# A nanobody against a bacterial HNH domain-containing protein: design by design

The surface that the binder covers is a mixed one: short stretches of helix, strand and loop bring acidic, basic and greasy side chains close together. It belongs to an HNH domain-containing protein from bacteria, a family that includes many nucleases. The binder is a nanobody (VHH), which reaches its target mainly through three loops, CDR1, CDR2 and CDR3.

Target: MFASPEREAGMIGEYECELCERIVGEVTKHHLIPRTRHSNKKNKKEFDRTEVRTRLALFCRPCHKQVHAVLTEKQLERDYNTLDFLKEHEEIAKFIAWIKTKPAGTQVTVRTNKKKGR

Starting nanobody: QVQLVETGGGLVQAGGSLRLSCAASGRTDRISAMAWFRQAPGTEREFVALIVLEDITDYADSVKGRFVISRDNDKNMAYLQMNSLKSEDTAIYYCGADFRHGRGHRAEPDAYGYWGQGTQVTVSS

In silico complex, binder last:
């Protein structure tokens, strides 16, 4: 089962995917800090509301799917909340190196990552 | 390359309104965020308002409820509607823009790679 990235309305046009850097015809919005609503109290937040709402990246659909297949929302929030941290992740980096060799319309089957509990 | 030009500044009485415009030219189809900052003499640039893409906005606490940012990509324009102006709002207002996504805190000046020359707003009491 695919998560919310497949349900996100795409932005159609000529865009650079910010993960793989290919020029593609469609991107979707990735919130680098997942939007959680559990606690909005200032003394419980690690990020202020401005940063949560506005720290976005534009990913092509294969890259967006891969990120959510590899990482949980908790991992994204705690450990991988910047593009630089995402690109340093071992499995994400391997995927980037692979997808860069593919045409922009390449269909990608993503696998559920058994290591997501970390 | 993006070029930004601000217009709409001027002298206004306290309680009045102004509308600032920022005309963007160049490769505006890649702009991820636009913002307004202001600078009074002897101070650092202060965040006023931001818009990410076309619909995600935020404001400094000092202007919430009085200022409205908007953007029109078809016209390559960003706007700041300033209502209920106070003498504290006197400053040079700068339009900032950036192509990159996911960089830095968008209420900080270093999140923006391009800047206009600024437009003076003076609020007399």
């Amino acid at each position: 089962m695919f998560a919310s990235p497949e349900r996100e309305a795409g932005m159609i046009g000529e865009y650079e995917c910010e993960l793989c850097e290919r020029i593609v015809g469609e991107v979707t919005k990735h919130h680098l800090i997942p939007r959680t609503r559990h606690s909005n109290k200032k003394n419980k937040k690690e990020f202020d509301r401005t940063e949560v709402r506005t720290r976005l990246a534009l990913f092509c659909r294969p890259c967006h799917k891969q990120v959510h297949a590899v990482l949980t929302e908790k991992q994204l929030e705690r450990d991988y909340n910047t593009l630089d941290f995402l690109k340093e992740h071992e499995e994400i980096a391997k995927f980037i190196a692979w997808i860069k060799t593919k045409p922009a319309g390449t269909q990608v089957t993503v696998r559920t990552n058994k290591k997501k509990g970390r | 390359q993006v070029q930004l030009v601000e217009t709409g500044g001027g002298l206004v009485q306290a309680g009045g309104s102004l509308r600032l415009s920022c005309a963007a030219s160049g490769r505006t189809d890649r702009i991820s965020a636009m913002a307004w900052f202001r600078q009074a003499p002897g101070t650092e640039r202060e965040f006023v308002a931001l818009i990410v893409l076309e619909d995600i906005t935020d404001y400094a606490d000092s202007v919430k409820g009085r200022f409205v940012i908007s953007r029109d990509n078809d016209k390559n324009m960003a706007y700041l509607q300033m209502n209920s102006l106070k003498s504290e709002d006197t400053a040079i207002y700068y339009c900032g823009a950036d192509f990159r996504h996911g960089r830095g805190h968008r209420a900080e000046p270093d999140a923006y790679g391009y800047w206009g020359q600024g437009t003076q707003v003076t609020v007399s009491s």

Residues are numbered sequentially along each chain, not by an antibody scheme. On the target, E16, E18 and E51 supply negative charge, K29, R53 and R55 supply positive charge, and M11, L56, L58 and L83 offer nonpolar surface, with T50, T54 and T82 among them. Structures and outcomes here are all computed, not measured, and may be wrong. The model does not place the starting nanobody on the target with any confidence, so its contacts cannot be described. It is the first baseline.

## D58E and G102P

This design changes D58 in CDR2 to glutamate and G102 in CDR3 to proline. It is a poorer predicted binder than the baseline. E58 keeps the negative charge on a longer side chain, while P102 stiffens the loop. Neither the old pose nor the new one is reliable, so contacts cannot explain the result. The starting nanobody remains the baseline.

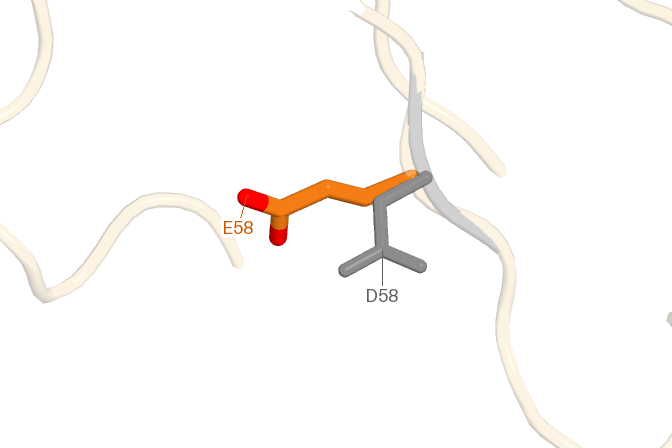
D58E on the binder, with the old side chain in gray and the new one in orange; the old binder is laid onto the new pose, and no target residue (these are blue throughout) is close enough to be drawn. Throughout, dashed lines are the polar contacts of just the one model drawn; the discussion ignores those that don't recur across predictions.

## G102N and R106P

Two CDR3 changes are made together, G102N and R106P, and predicted affinity is higher. The model now settles on a pose. In it N102 lies at the edge of the interface, lightly touching the target's L32 and R55, and P106 sits against E51 and T54. A compact, uncharged proline may suit that spot, though the two changes are not separated. Both are carried forward, and this design becomes the baseline.

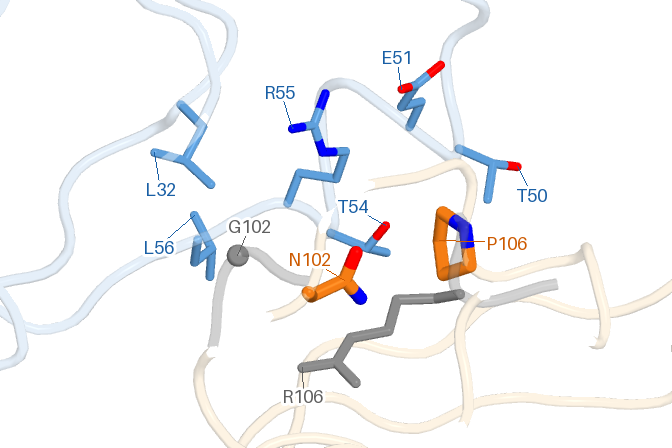
G102N and R106P on the binder, near L32, T50, E51, T54, R55 and L56 of the target.

## H105N

A single CDR3 change, H105N, lowers predicted affinity. In the baseline, H105 hydrogen-bonds to the target's D48 and rests against D48, T50 and E51. N105 keeps the hydrogen bond but has only E51 beside it. Asparagine is smaller than histidine, which probably accounts for the reduced contact. The baseline keeps H105.

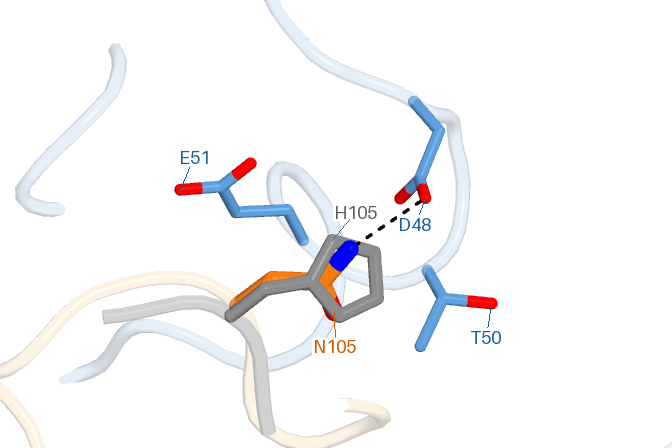
H105N on the binder, near D48, T50 and E51 of the target.

## R30S, D98R, R100K and N102S

Here one CDR1 change, R30S, joins three in CDR3: D98R, R100K and N102S. The modelled interface deteriorates. R30 forms a salt bridge with the target's E16, and S30 makes no lasting contact. R98 brings a positive charge near the target's R55, K100 keeps a light touch on E18 but loses L83, and S102 leaves the interface. Elsewhere H101 reaches L83, while L53 comes away from L58. The lost charge pair at E16 may contribute, but four changes at once leave the shares unknown. None is kept.

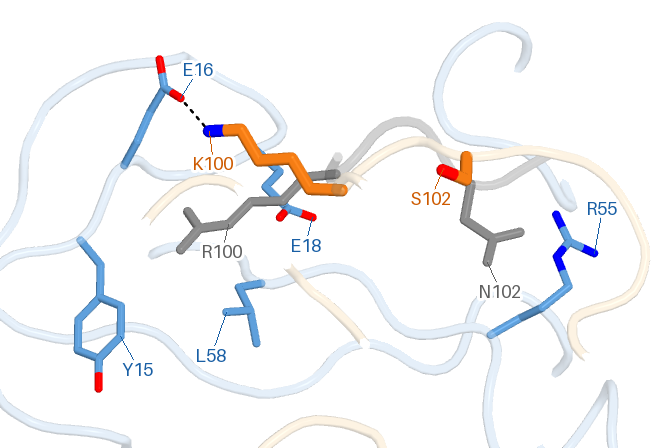
N102S and R100K on the binder, near Y15, E16, E18, R55 and L58 of the target.

## D29S, D58A, R103S and H105N

This design combines D29S in CDR1, D58A in CDR2, and R103S and H105N in CDR3. Against the baseline, it is a poorer predicted binder. Position 29 has no stable contact before or after. D58 hydrogen-bonds to the target's T50 and pairs with the charge of R53, whereas A58 only rests against T50. The backbone hydrogen bond from R103 to R55 goes, and N105 keeps E51 but not D48 or T50. The combined loss of polar contacts fits the lower prediction, without showing which change matters most. The baseline stays as it is.

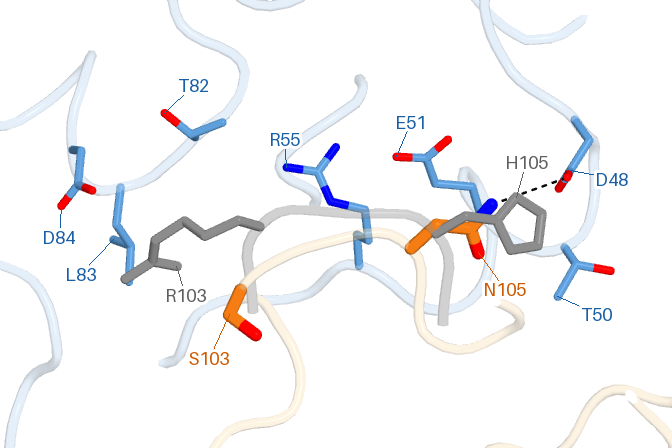
H105N and R103S on the binder, near D48, T50, E51, R55, T82, L83 and D84 of the target.

## H105F

H105F puts a nonpolar aromatic ring in CDR3, and predicted affinity is about the same. F105 gives up the histidine's contacts with D48, T50 and E51, but its backbone now hydrogen-bonds to the backbone of E51 and also to T54. In CDR2, L50 gains T50, while L53 loses L58 and T57 loses its backbone hydrogen bond to R53. Further along the binder, D61 pairs with R49, and K64 comes near the like-charged R53. Gains and losses may roughly cancel. The change is not adopted.

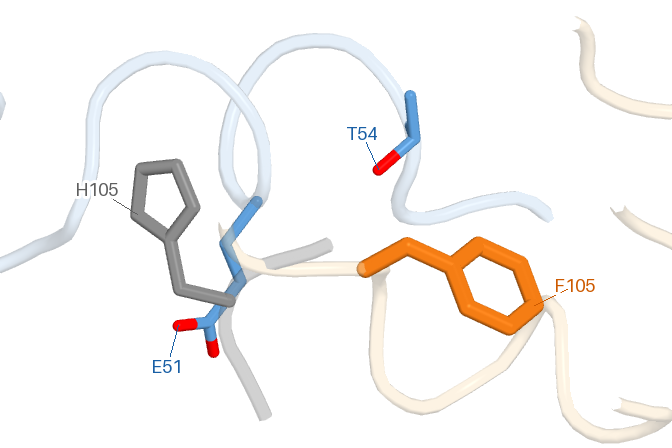
H105F on the binder, with the old binder laid onto the new pose, near E51 and T54 of the target.

## V52A and D58P

Both changes fall in CDR2: V52A and D58P. Predicted affinity is far lower, and the model no longer gives a reliable pose. In the baseline, V52 lies against the target's T54, and D58 holds T50 and R53 through a hydrogen bond and a salt bridge. Alanine has less nonpolar surface than valine, which may weaken the hold on T54, but the effect of D58P cannot be separated from it. V52 and D58 stay.

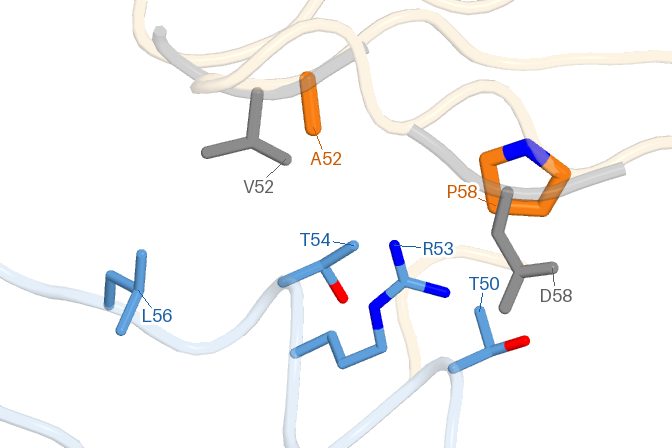
D58P and V52A on the binder, near T50, R53, T54 and L56 of the target.

## L50V, R103Y, H105N and P106L

L50V in CDR2 is tried with R103Y, H105N and P106L in CDR3. The modelled interface deteriorates sharply, to the point where the pose cannot be trusted. At stake are L50 against T54, the backbone hydrogen bond from R103 to R55, the contacts of H105 with D48, T50 and E51, and P106 against E51 and T54. With four contacting positions altered together, no single cause can be named. The baseline is unchanged.

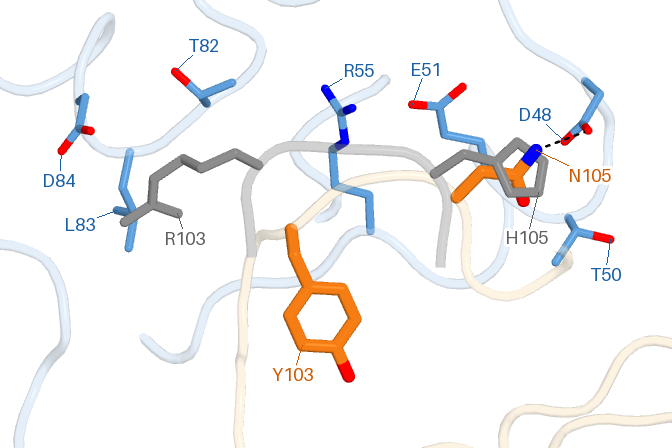
H105N and R103Y on the binder, near D48, T50, E51, R55, T82, L83 and D84 of the target.

## L53Y and D55Q

In CDR2, L53Y and D55Q make a poorer predicted binder. Contacts alone would not suggest it: Y53 stays against the target's L58 and adds a hydrogen bond to E18, and Q55 settles against M11. What disappears is the light touch of D55 on K29. Glutamine is neutral, so a lost attraction to that lysine is one possible reason. Neither change is carried forward.

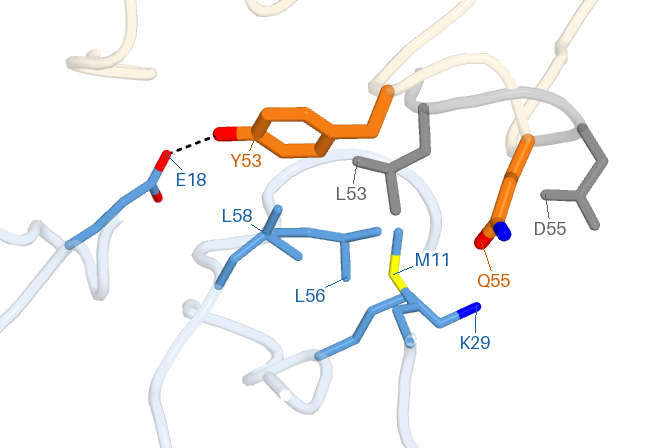
L53Y and D55Q on the binder, near M11, E18, K29, L56 and L58 of the target.

## G104M and P106W

Two larger side chains enter CDR3 with G104M and P106W, and predicted affinity is lower. M104 still brushes E51 but no longer R55. W106 stays against T54 and gains a hydrogen bond to it, yet leaves E51. Nearby, H105 loses D48 altogether. L53 gains L56, I56 trades L56 for R53, and H101 gains a hydrogen bond to E18. The added bulk may be what displaces H105, though the model does not say which change is responsible. The baseline keeps G104 and P106.

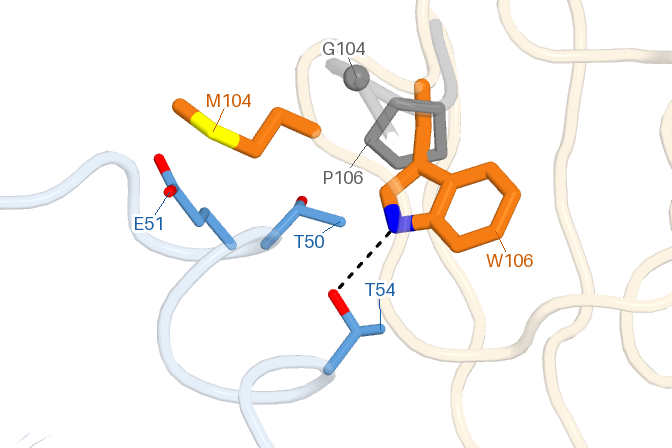
P106W and G104M on the binder, with the old binder laid onto the new pose, near T50, E51 and T54 of the target.

## L50N

With L50N as the only change, predicted affinity is far lower and the confident pose is lost. L50, in CDR2, rests against the target's T54 in the baseline. Asparagine is about as large but polar, so the likely cost is the nonpolar surface that leucine offers there. L50 is retained.

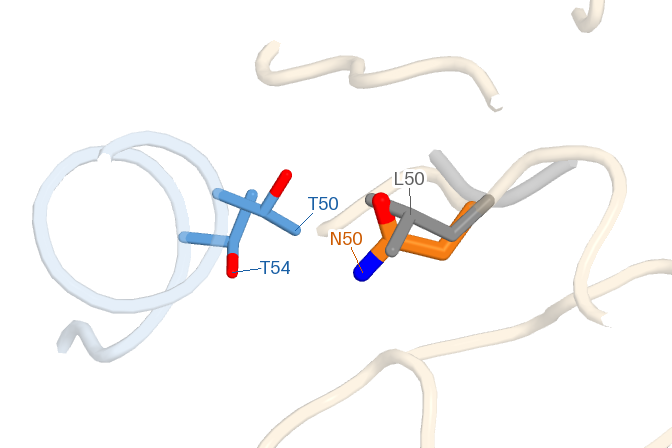
L50N on the binder, near T50 and T54 of the target.

## D58E, N102H, R103T and H105Y

D58E in CDR2 comes with N102H, R103T and H105Y in CDR3. This is a poorer predicted binder, and its pose is unreliable. The baseline contacts put at risk are those of D58 with T50 and R53, N102 with L32 and R55, the R103 backbone with R55, and H105 with D48, T50 and E51. E58 keeps the negative charge, so loss of charge there is not the explanation. Beyond that, the four changes cannot be told apart, and none is kept.

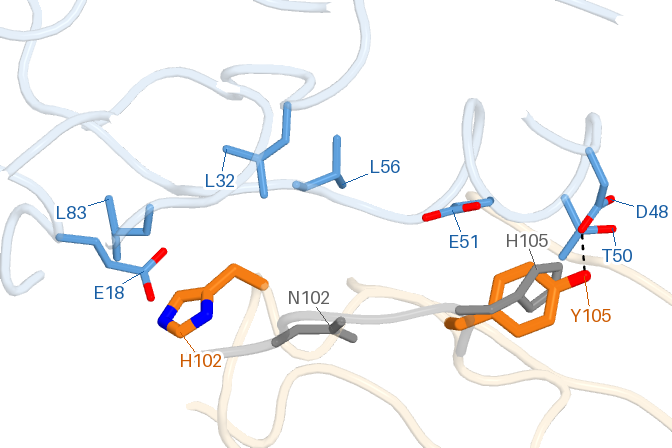
H105Y and N102H on the binder, near E18, L32, D48, T50, E51, L56 and L83 of the target.

## P106W

P106W is made alone this time, and predicted affinity is far lower. The baseline's P106 fits against the target's E51 and T54; with W106 the model finds no pose it can rely on. Tryptophan is much larger than proline and may simply be too bulky for this spot. P106 stays in the baseline.

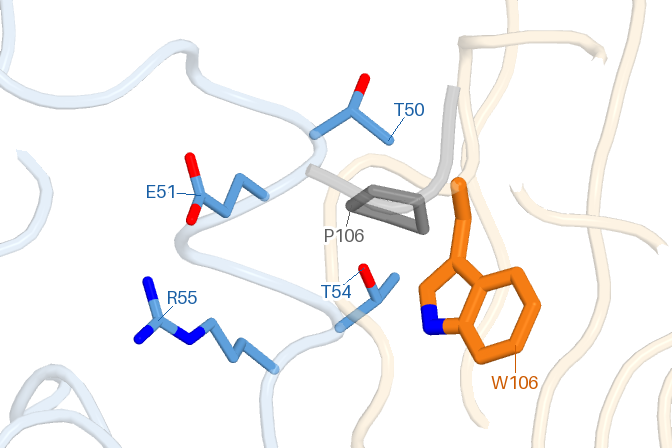
P106W on the binder, near T50, E51, T54 and R55 of the target.

## R30E and D58L

R30E in CDR1 and D58L in CDR2 both alter charged positions. The result is a much poorer predicted binder with no dependable pose. R30 pairs with the target's E16 in the baseline, and D58 with R53. Glutamate at position 30 would set negative against negative, a plausible part of the problem, but D58L was not tested apart from it. Both original residues remain.

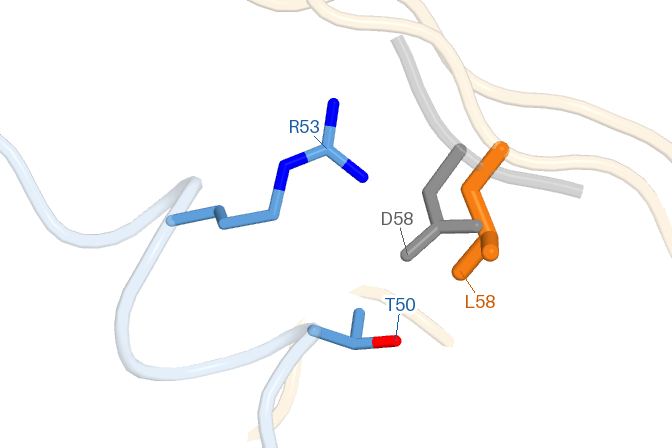
D58L on the binder, near T50 and R53 of the target.

## S32K and R103S

S32K in CDR1 is paired with R103S in CDR3, and the modelled interface improves. S32 has no stable contact with the target. K32 forms a salt bridge with E18, and its side chain also hydrogen-bonds to the backbone of L56. S103 loses the backbone hydrogen bond to R55 but rests against T82. The new pairing of opposite charges at E18 is a likely contributor, although the two changes are not separated. Both are carried forward into a new baseline.

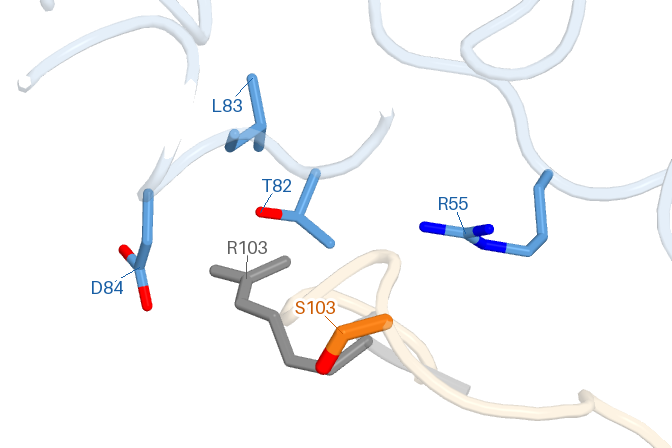
R103S on the binder, near R55, T82, L83 and D84 of the target.

## D58A, R100L, H101G and H105N

Starting from that baseline, D58A in CDR2 is combined with R100L, H101G and H105N in CDR3. Predicted affinity is higher again. There are losses: A58 keeps T50 but not the salt bridge with R53, N105 keeps only E51, and P106 moves off E51. Against these, L100 sits more firmly on E18, and the backbone of G101 hydrogen-bonds to E18. K32 also lies against E18, while S103 hydrogen-bonds to R55 through its backbone and to the backbone of L83 through its side chain. Glycine's lack of a side chain may help the loop approach E18. The gain belongs to the set, not to any one member, and all four changes join the baseline.

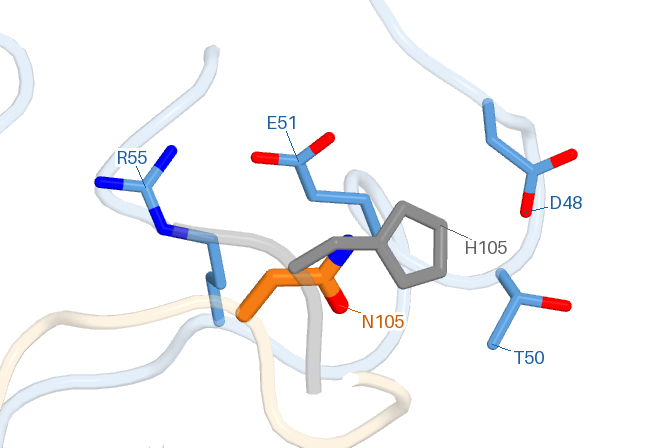
H105N on the binder, near D48, T50, E51 and R55 of the target.

## F99L

F99L, a single change in CDR3, gives a better predicted binder. Neither F99 nor L99 has a stable contact with the target, and the only listed difference is that A58 no longer rests against T50. The contacts therefore do not explain the improvement. Leucine is smaller and not aromatic, so an effect on the loop itself is possible but unproven. L99 enters the baseline.

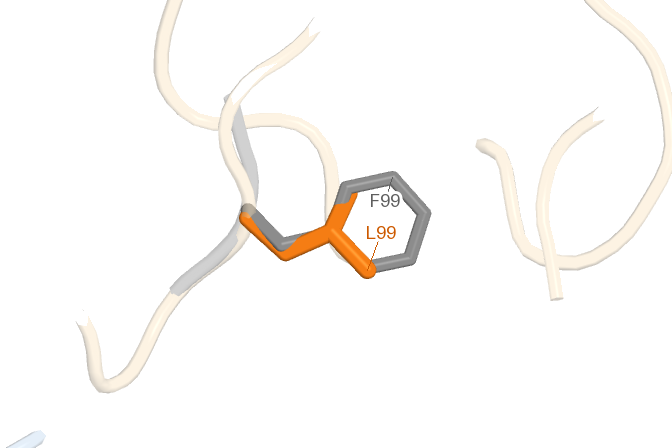
F99L on the binder, with no target residue close enough to be drawn.

## D98M and D110E

D98M and D110E change two CDR3 positions, and predicted affinity is essentially unchanged. Neither position has a stable target contact before or after. A58 returns to T50 and N105 gains R55, but these small additions bring no predicted benefit. The baseline keeps D98 and D110.

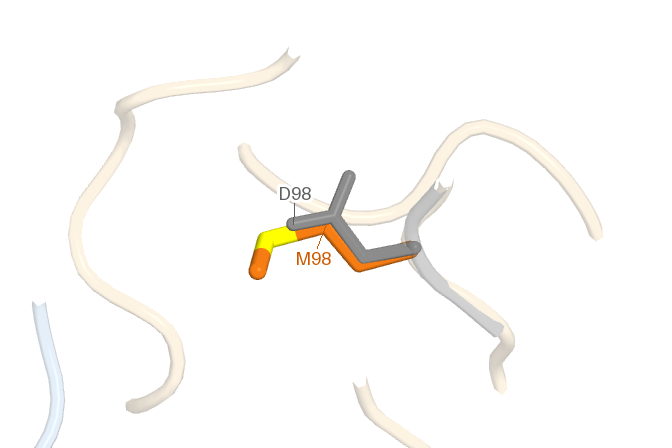
D98M on the binder, with no target residue close enough to be drawn.

## The resulting design

The best design is therefore the one completed by F99L. It carries S32K, D58A, F99L, R100L, H101G, G102N, R103S, H105N and R106P, and its predicted affinity is far higher than that of the starting nanobody.

Final nanobody: QVQLVETGGGLVQAGGSLRLSCAASGRTDRIKAMAWFRQAPGTEREFVALIVLEDITAYADSVKGRFVISRDNDKNMAYLQMNSLKSEDTAIYYCGADLLGNSGNPAEPDAYGYWGQGTQVTVSS

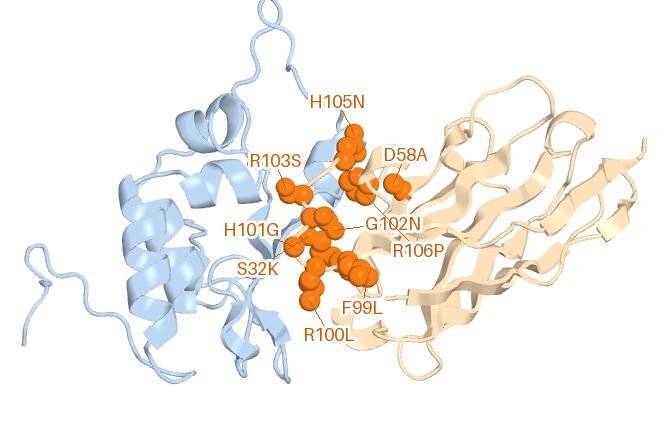
The whole final complex, with the target in pale blue, the binder in pale orange and the side chains that differ from the start as orange spheres.

## What this target wants from a binder

The predictions favor positive charge in CDR1 facing the target's acidic strand and loop. R30 pairs with E16, and both designs that replace it do worse, though always alongside other changes. K32 pairs with E18 and arrives in an improved design, together with R103S.

CDR2 should be nonpolar where it meets T54. L50 has the clearest support, since L50N alone costs a great deal. V52 also touches T54 and L56, and L53 covers M11, K29 and L58; changes at both accompany poorer predictions, but never alone. Position 58 is less settled: aspartate can pair with R53, yet alanine is accepted in the final combination, while glutamate, proline and leucine appear only in designs that do worse.

In CDR3, the predictions favor a compact loop. L100 lies on E18 and L58, and G101 reaches E18 through its backbone. A small serine at 103 contacts R55, T82 and L83, though it appears in one poorer design as well as in better ones. P106 fits beside T54 and R55, and tryptophan there is best avoided: it does badly alone and also with G104M. At 105 the surroundings matter: asparagine is worse as a single change to an earlier baseline, yet in the final design it hydrogen-bonds to E51.

Two cautions follow. A new contact is no guarantee of a better prediction, as L53Y with D55Q shows, and a residue away from the target can still matter, as F99L suggests.